Q: What is the target, and where does the binder sit?

A: It is a Hedgehog/Intein (Hint) domain-containing protein from a Myxococcales bacterium, possibly just one domain of it. The site is a largely hydrophobic strand and the surface around it.

Q: The target sequence is: MSAAGPTVPHPTVVVLRDGNVEACPLATPCLAWLNLGALGTILNLDDRHLYIGTPTGLSRCALAEIGTAGTCTLVPHGPVEAVEEPLYLTTTHAWYRSGTQVRRVLK

The starting minibinder, 94 residues long, is: EEEEEFGAIEVYRSPKLRVFFLPPPMSRKEYRRLKRKIERLRKKFGRKKVKGKKEEEKIIVEILASLIALLVRDDKSLDKEGEALLKYLRRLKR

Predicted complex (target, then binder):
Amino acid sequence: MSAAGPTVPHPTVVVLRDGNVEACPLATPCLAWLNLGALGTILNLDDRHLYIGTPTGLSRCALAEIGTAGTCTLVPHGPVEAVEEPLYLTTTHAWYRSGTQVRRVLK
Amino acid sequence: EEEEEFGAIEVYRSPKLRVFFLPPPMSRKEYRRLKRKIERLRKKFGRKKVKGKKEEEKIIVEILASLIALLVRDDKSLDKEGEALLKYLRRLKR
């Protein structure tokens, strides 16, 4: 029950547009958006990571990387399988659909 | 519910545009209060249809201005520079 939020140094807005991800730390003018590139359309976030679903698996990058370097280095996180909508993030797991099955991965 | 209980807060969702707010560290009580205020913003912006890139830019600017106004009013992590940014965003043609 401790204080928590994303691990970014400043309040930040993240915009997802047709697979492109951009971020704006609100501590400075949003004149130079941090463009993270085309990451896909099956996206969700928790307080530490941006998760993406791909046909070959779930991947994630650290929000701290986005907030400090403006990049998102995707690291596979879970089994090799299709990850489809919906992608839910609970406190402990990422839940998603793979074909007709509901799957989960420990975060 | 599909949304995270704690963490990033979704401010706007449409088929082509999703906008999230990533708060800095804060108490759970402060987070819940902020989340409720942002959910009111989400309902406000949910009535707006975004059909093109010009409308996407406009609603993003409106969302930024609304979020900064919330943070400045609550004296969260914004200071004099945050107030200048808010004035700048309010002057943008939306």

How do they meet?

A: All structures and binding outcomes here are computed, not measured. Binder R18, F20 and L22 pair their backbones with target L16, V14 and T12, while binder helices lie against target V13, V15 and the stretch from L26 to W33.

Q: Would binder substitution F6→P be expected to raise or lower binding?

A: Neither; predicted binding stays about the same. In this loop, phenylalanine rests on target A4 and G5, whereas proline only grazes target P6, T7 and D47. The aromatic contact seems dispensable.

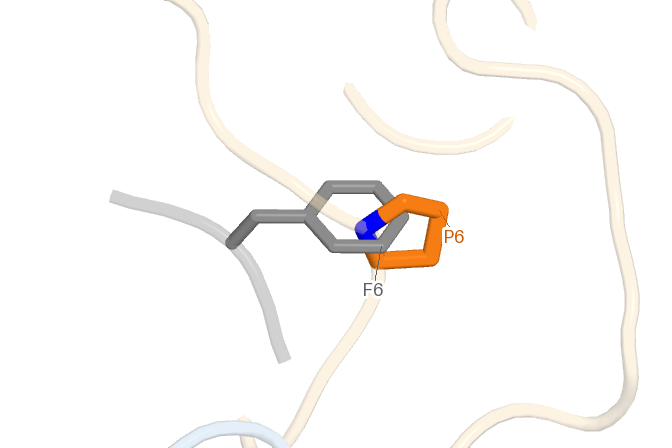
F6→P, with the old binder laid onto the new pose and no target residue near enough to draw; close-ups show old side chains gray, new ones orange and target residues blue. Each close-up shows one of several predicted models, with close polar atoms joined by dashes; the text counts only contacts that most of the models share.

Q: How does G7→P change affinity?

A: The prediction leaves it essentially unchanged. The loop glycine skims target D46 and D47, and proline skims only D47. Stiffening this spot seems to offer little on its own.

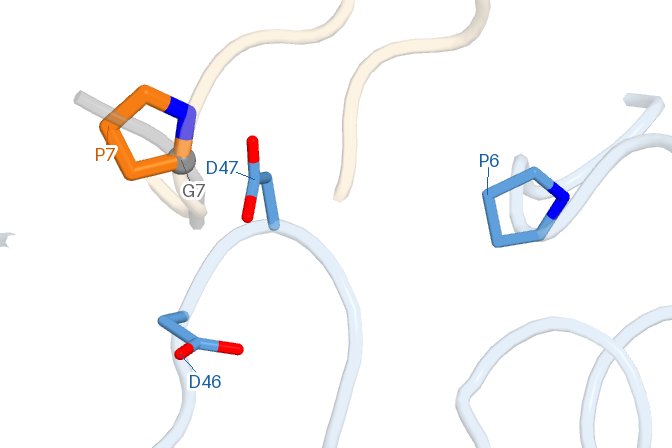
G7→P beside target P6, D46 and D47.

Q: True or false: R28→I changes binding very little.

A: True, as modelled. This arginine in the binder's first helix only brushes target M1, and isoleucine finds no lasting contact, so little is at stake.

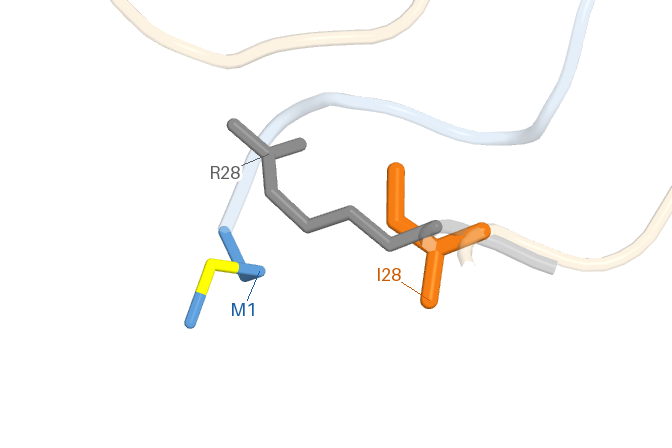
R28→I with target M1.

Q: What's the likely effect of E4→K/A8→Y/M26→T?

A: A predicted loss in binding. Among these loop residues, A8 originally sits against target L45, M26 grazes target A4 and E4 has no steady partner. The candidate cannot be placed reliably, so crowding by the bulky tyrosine is only a guess.

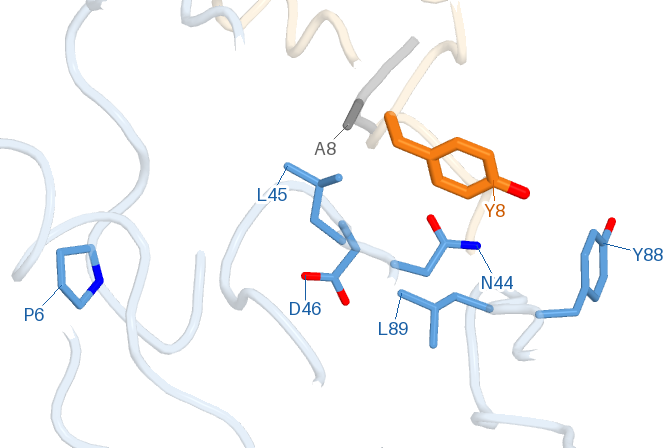
A8→Y among target P6, N44, L45, D46, Y88 and L89.

Q: Would R28→M/L78→Y/Y88→M raise or lower binding?

A: Neither, by the prediction. M28 settles on target A4, Y78 exchanges a faint touch on target L26 for packing on P11, and M88 keeps the tyrosine's partner, target L31. Lost contacts with target G5 and C30 may offset the gains.

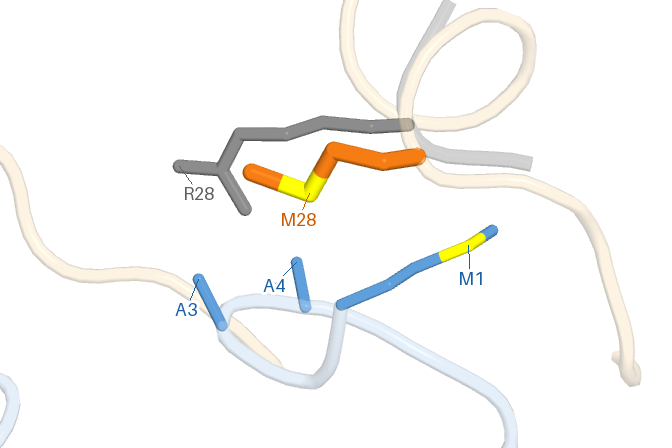
R28→M near target M1, A3 and A4.

Q: How does F6→Y change affinity?

A: It is expected to stay much the same. The ring still meets target A4 and trades target G5 for T91. With phenylalanine, tyrosine and proline faring alike, this position looks tolerant.

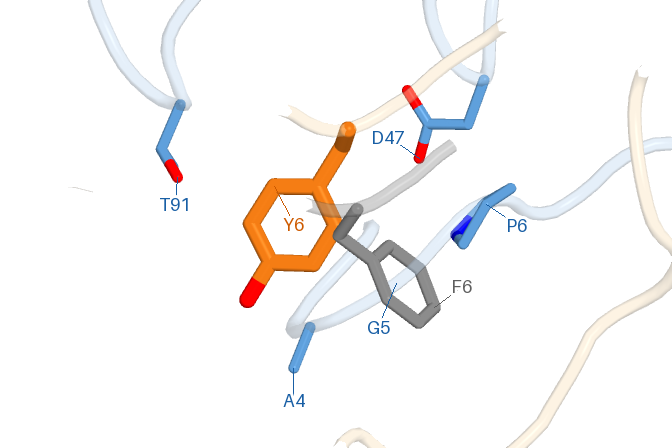
F6→Y with target A4, G5, P6, D47 and T91.

Q: True or false: A8→F/R18→V/F20→N changes binding very little.

A: False; predicted binding deteriorates sharply, and no trustworthy pose emerges. Beforehand, binder A8 and F20 share target L45, and R18 and F20 both lean on target L16. Polar asparagine plausibly suits those leucines poorly, but no single substitution can be blamed.

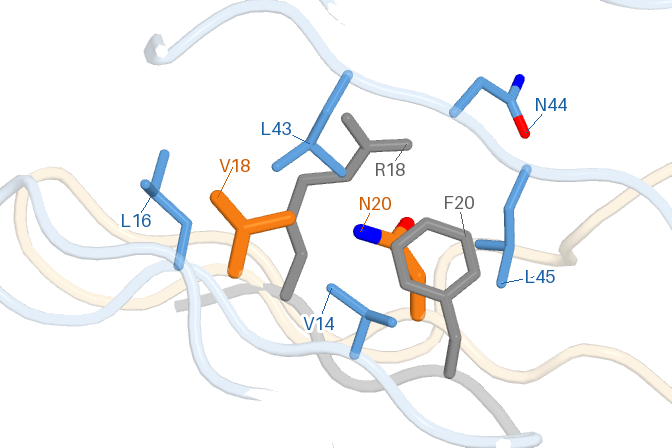
R18→V/F20→N against target V14, L16, L43, N44 and L45.

Q: What's the likely effect of L85→H, still on the starting design?

A: A predicted gain in binding. Leucine, in the binder's third helix, contacts only target P29. Histidine nestles against target L26, T28, P29 and C30 and hydrogen-bonds to the backbone of L26, T28 and C30. Its polar ring probably satisfies exposed loop backbone as leucine cannot. This becomes the best design so far.

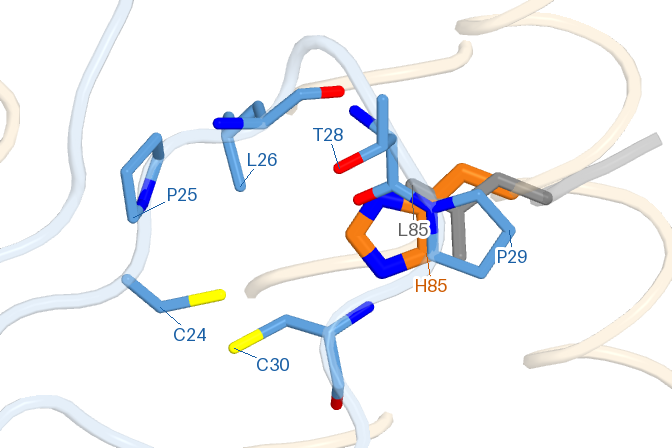
L85→H beside target L26, T28, P29 and C30.

Q: Relative to that design, would L22→V raise or lower binding?

A: Neither; computed binding holds steady, so leucine stays. On the binder strand, leucine reaches target P6, T12, V14, L45 and L63, while the shorter valine meets V8 and T12. The backbone bond to target T12 survives and may matter more than reach.

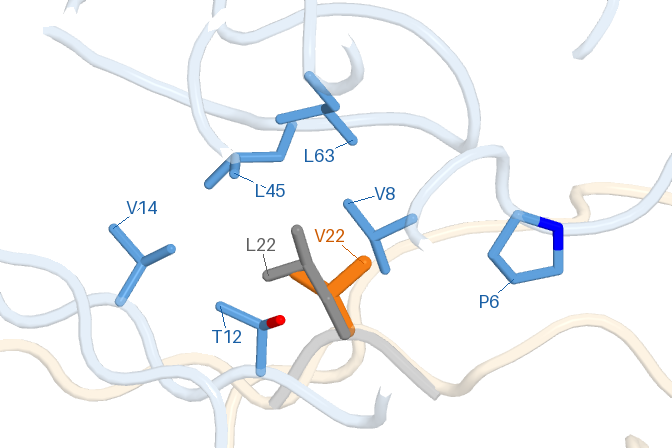
L22→V among target P6, V8, T12, V14, L45 and L63.

Q: How does R18→E change affinity?

A: It lowers predicted affinity. Glutamate keeps both the backbone bond and the packing with target L16, so direct contacts don't explain the drop. Extra negative charge may be unwelcome at a site that includes target D18, D46 and D47.

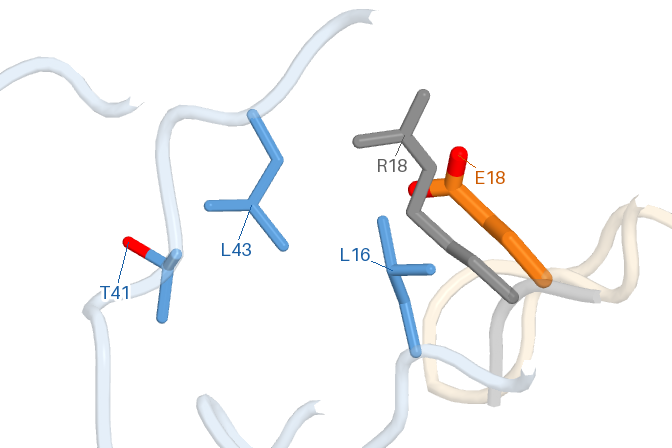
R18→E with target L16, T41 and L43.

Q: True or false: L22→I changes binding very little.

A: True, in the prediction. Isoleucine keeps target T12 and L63, including the backbone bond to T12, and exchanges P6, V14 and L45 for V8. The branched hydrophobic side chains appear interchangeable here.

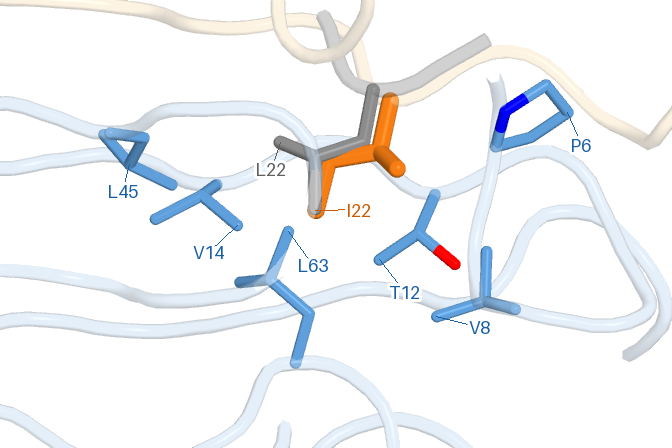
L22→I among target P6, V8, T12, V14, L45 and L63.

Q: What's the likely effect of H85→M?

A: A loss in modelled binding. Methionine still lies against target L26, T28 and P29, but gives up C30 and the hydrogen bonds. Since leucine also trails histidine, hydrophobic packing alone seems to serve this loop less well.

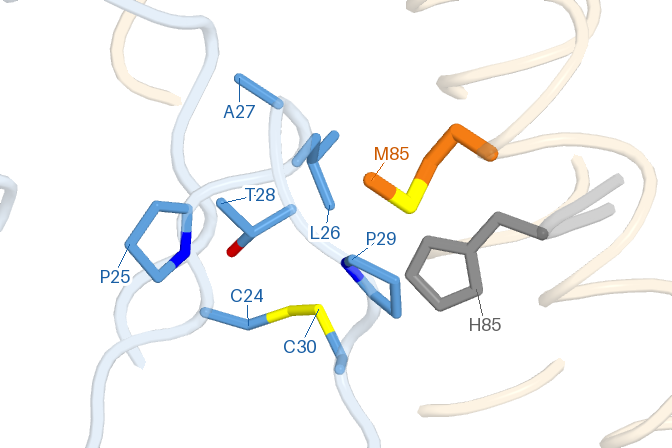
H85→M beside the target stretch from C24 to C30.

Q: Would G7→P/L22→V/P24→A raise or lower binding?

A: Raise it, by the prediction. P7 rests on target D47 and R48, where glycine made only glancing contacts. V22 holds target T12 and L63. Just past the strand, A24 meets target P9 and H10 instead of P11, and binder P25 joins it on P9. G7→P and L22→V were each neutral earlier, which suggests P24→A or the combination is responsible. All three join H85 in the best design so far.

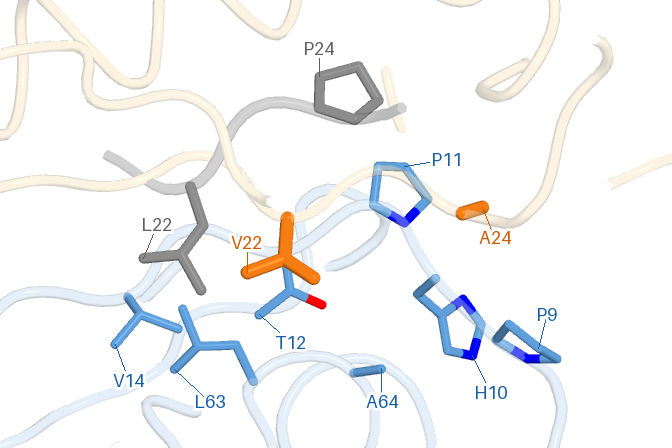
L22→V/P24→A with target P9, H10, P11, T12, V14 and L63.

Q: How does A8→G/F20→A/Y88→H change affinity?

A: Predicted affinity falls steeply. G8 loses alanine's backbone bond and packing with target D47. A20 still pairs with target V14 but no longer covers L45 and D46, and H88 scarcely reaches target L31. Backbone pairing seems insufficient once this much packing goes, though each substitution's share is unknown.

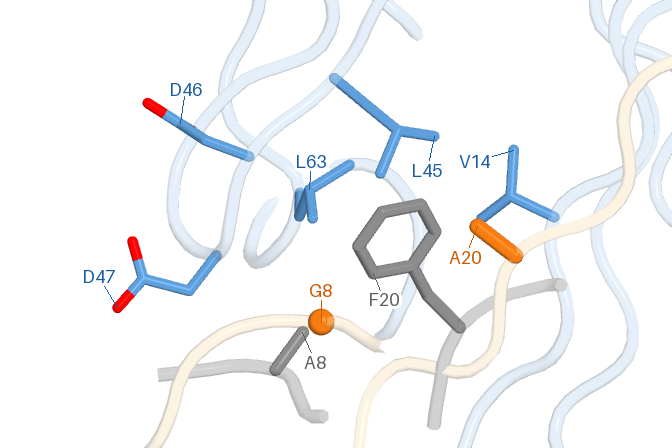
A8→G/F20→A near target V14, L45, D46, D47 and L63.

Q: True or false: A8→P/K53→R/E57→N changes binding very little.

A: False; binding is predicted to deteriorate. P8 contacts target L45, D46 and D47, but the backbone bond to D47 disappears, perhaps because proline has no amide hydrogen. The loop's K53 had a salt bridge to target D18, whereas R53 sits against the like-charged target R17. N57, in the second helix, turns a faint contact with that arginine into a hydrogen bond, apparently without making up the difference.

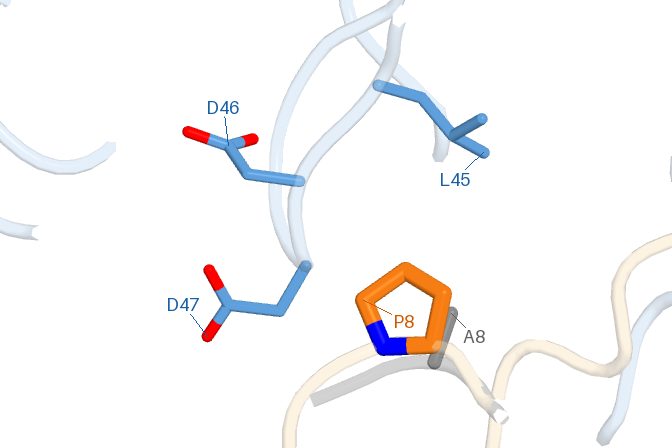
A8→P near target L45, D46 and D47, with the old binder laid onto the new pose.

Q: What's the likely effect of V22→L/A24→P/Y88→K?

A: A computed loss in binding. L22 regains target V14, but P24 shifts from target P9 and H10 to H10 and P11, and binder P25 also lets go of P9. K88 abandons the hydrophobic target L31. That fits a benefit from A24, although the lysine could equally be at fault.

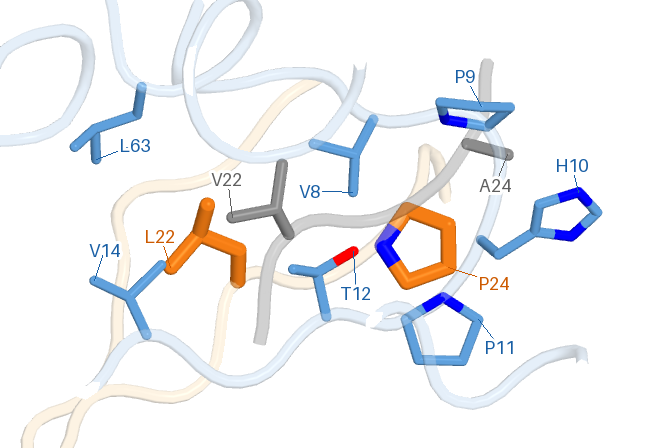
V22→L/A24→P with target V8 through T12, V14 and L63.

Q: Would A8→P/V22→I/Y88→I raise or lower binding?

A: Lower it, according to the prediction. I22 adds target V8 and V14, and I88 adds target P29 to L31. However, P8 again lacks the backbone bond to target D47, and binder P7 leaves target D47 and R48. Both candidates with P8 loosen this loop, making it a suspect, though neither isolates it.

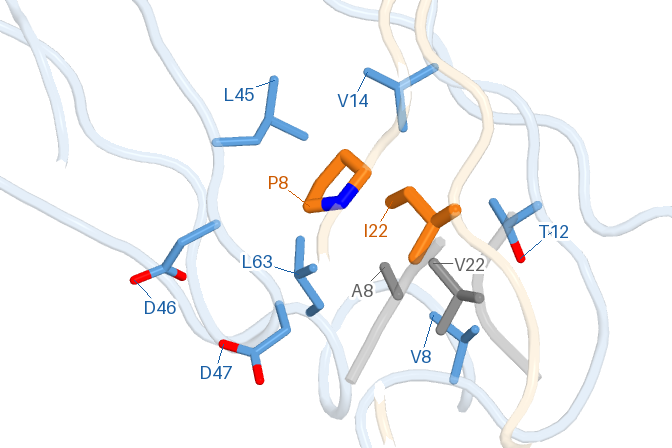
A8→P/V22→I among target V8, T12, V14, L45, D46, D47 and L63.

Q: How does L67→Q change affinity?

A: It raises predicted affinity and is kept. Leucine, in the second helix, only grazes target V13 and L26, and glutamine has no persistent target contact, so local contacts don't explain the gain. The pose shifts: binder P7 leaves target D47 and R48, and binder A8 loses its backbone bond to D47. Binder E5 now meets target T7 and forms a salt bridge with R48, though near the like-charged D47. The benefit is presumably indirect.

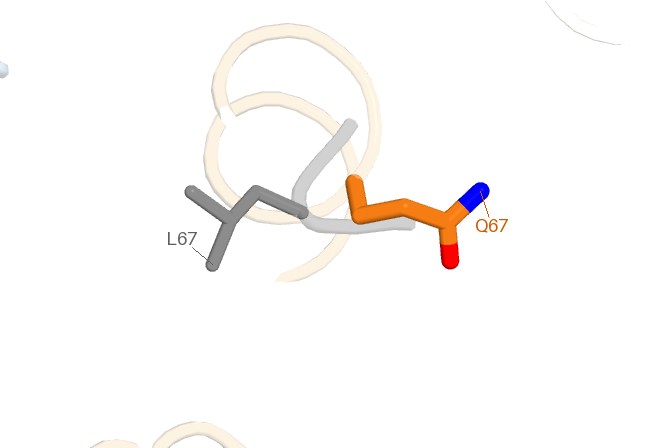
L67→Q, with the old binder laid onto the new pose and no target residue near enough to draw.

Q: Which design is best overall?

A: The one carrying G7→P/L22→V/P24→A/L67→Q/L85→H, which has a confidently modelled interface and is predicted to bind far better than the start.

Its sequence is: EEEEEFPAIEVYRSPKLRVFFVPAPMSRKEYRRLKRKIERLRKKFGRKKVKGKKEEEKIIVEILASQIALLVRDDKSLDKEGEAHLKYLRRLKR

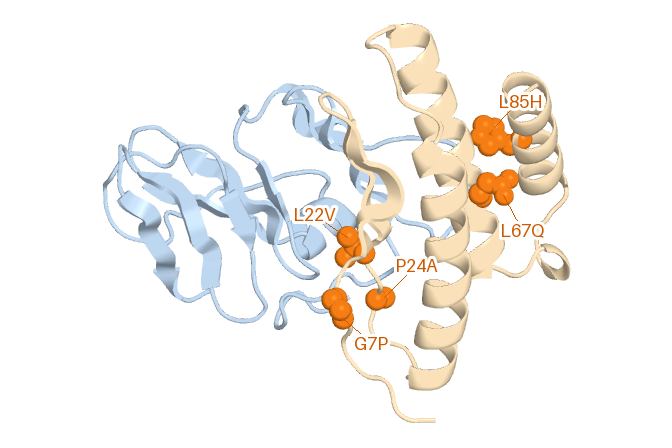
The whole final complex, with the target pale blue, the binder pale orange and side chains that differ from the start as orange spheres.

Q: What does this target want from a binder?

A: The predictions favor a strand paired along the target's own, with binder K16, R18, F20 and V22 bonded to the backbone of target D18, L16, V14 and T12. They prefer arginine to glutamate at binder position 18 and accept leucine, valine or isoleucine at 22. The best design keeps phenylalanine at 20 over target L16 and L45, and small alanines at 8 and 24 against the target loops, though that evidence comes from combined substitutions.

On the helices, they favor histidine over leucine or methionine at 85, and glutamine over leucine at 67. H85 bonds to the target's loop backbone when introduced, but it is not among the steady contacts of the final, shifted pose. There, hydrophobic binder V61, A65, I68 and V72 cover target P11, V13, V15, C30 and W33.

They disfavor combinations that put a small or polar residue at binder position 20, or glycine, proline or an aromatic ring at 8. Extra packing alone does not reliably improve predicted binding, especially where hydrogen bonds to the target's backbone are given up.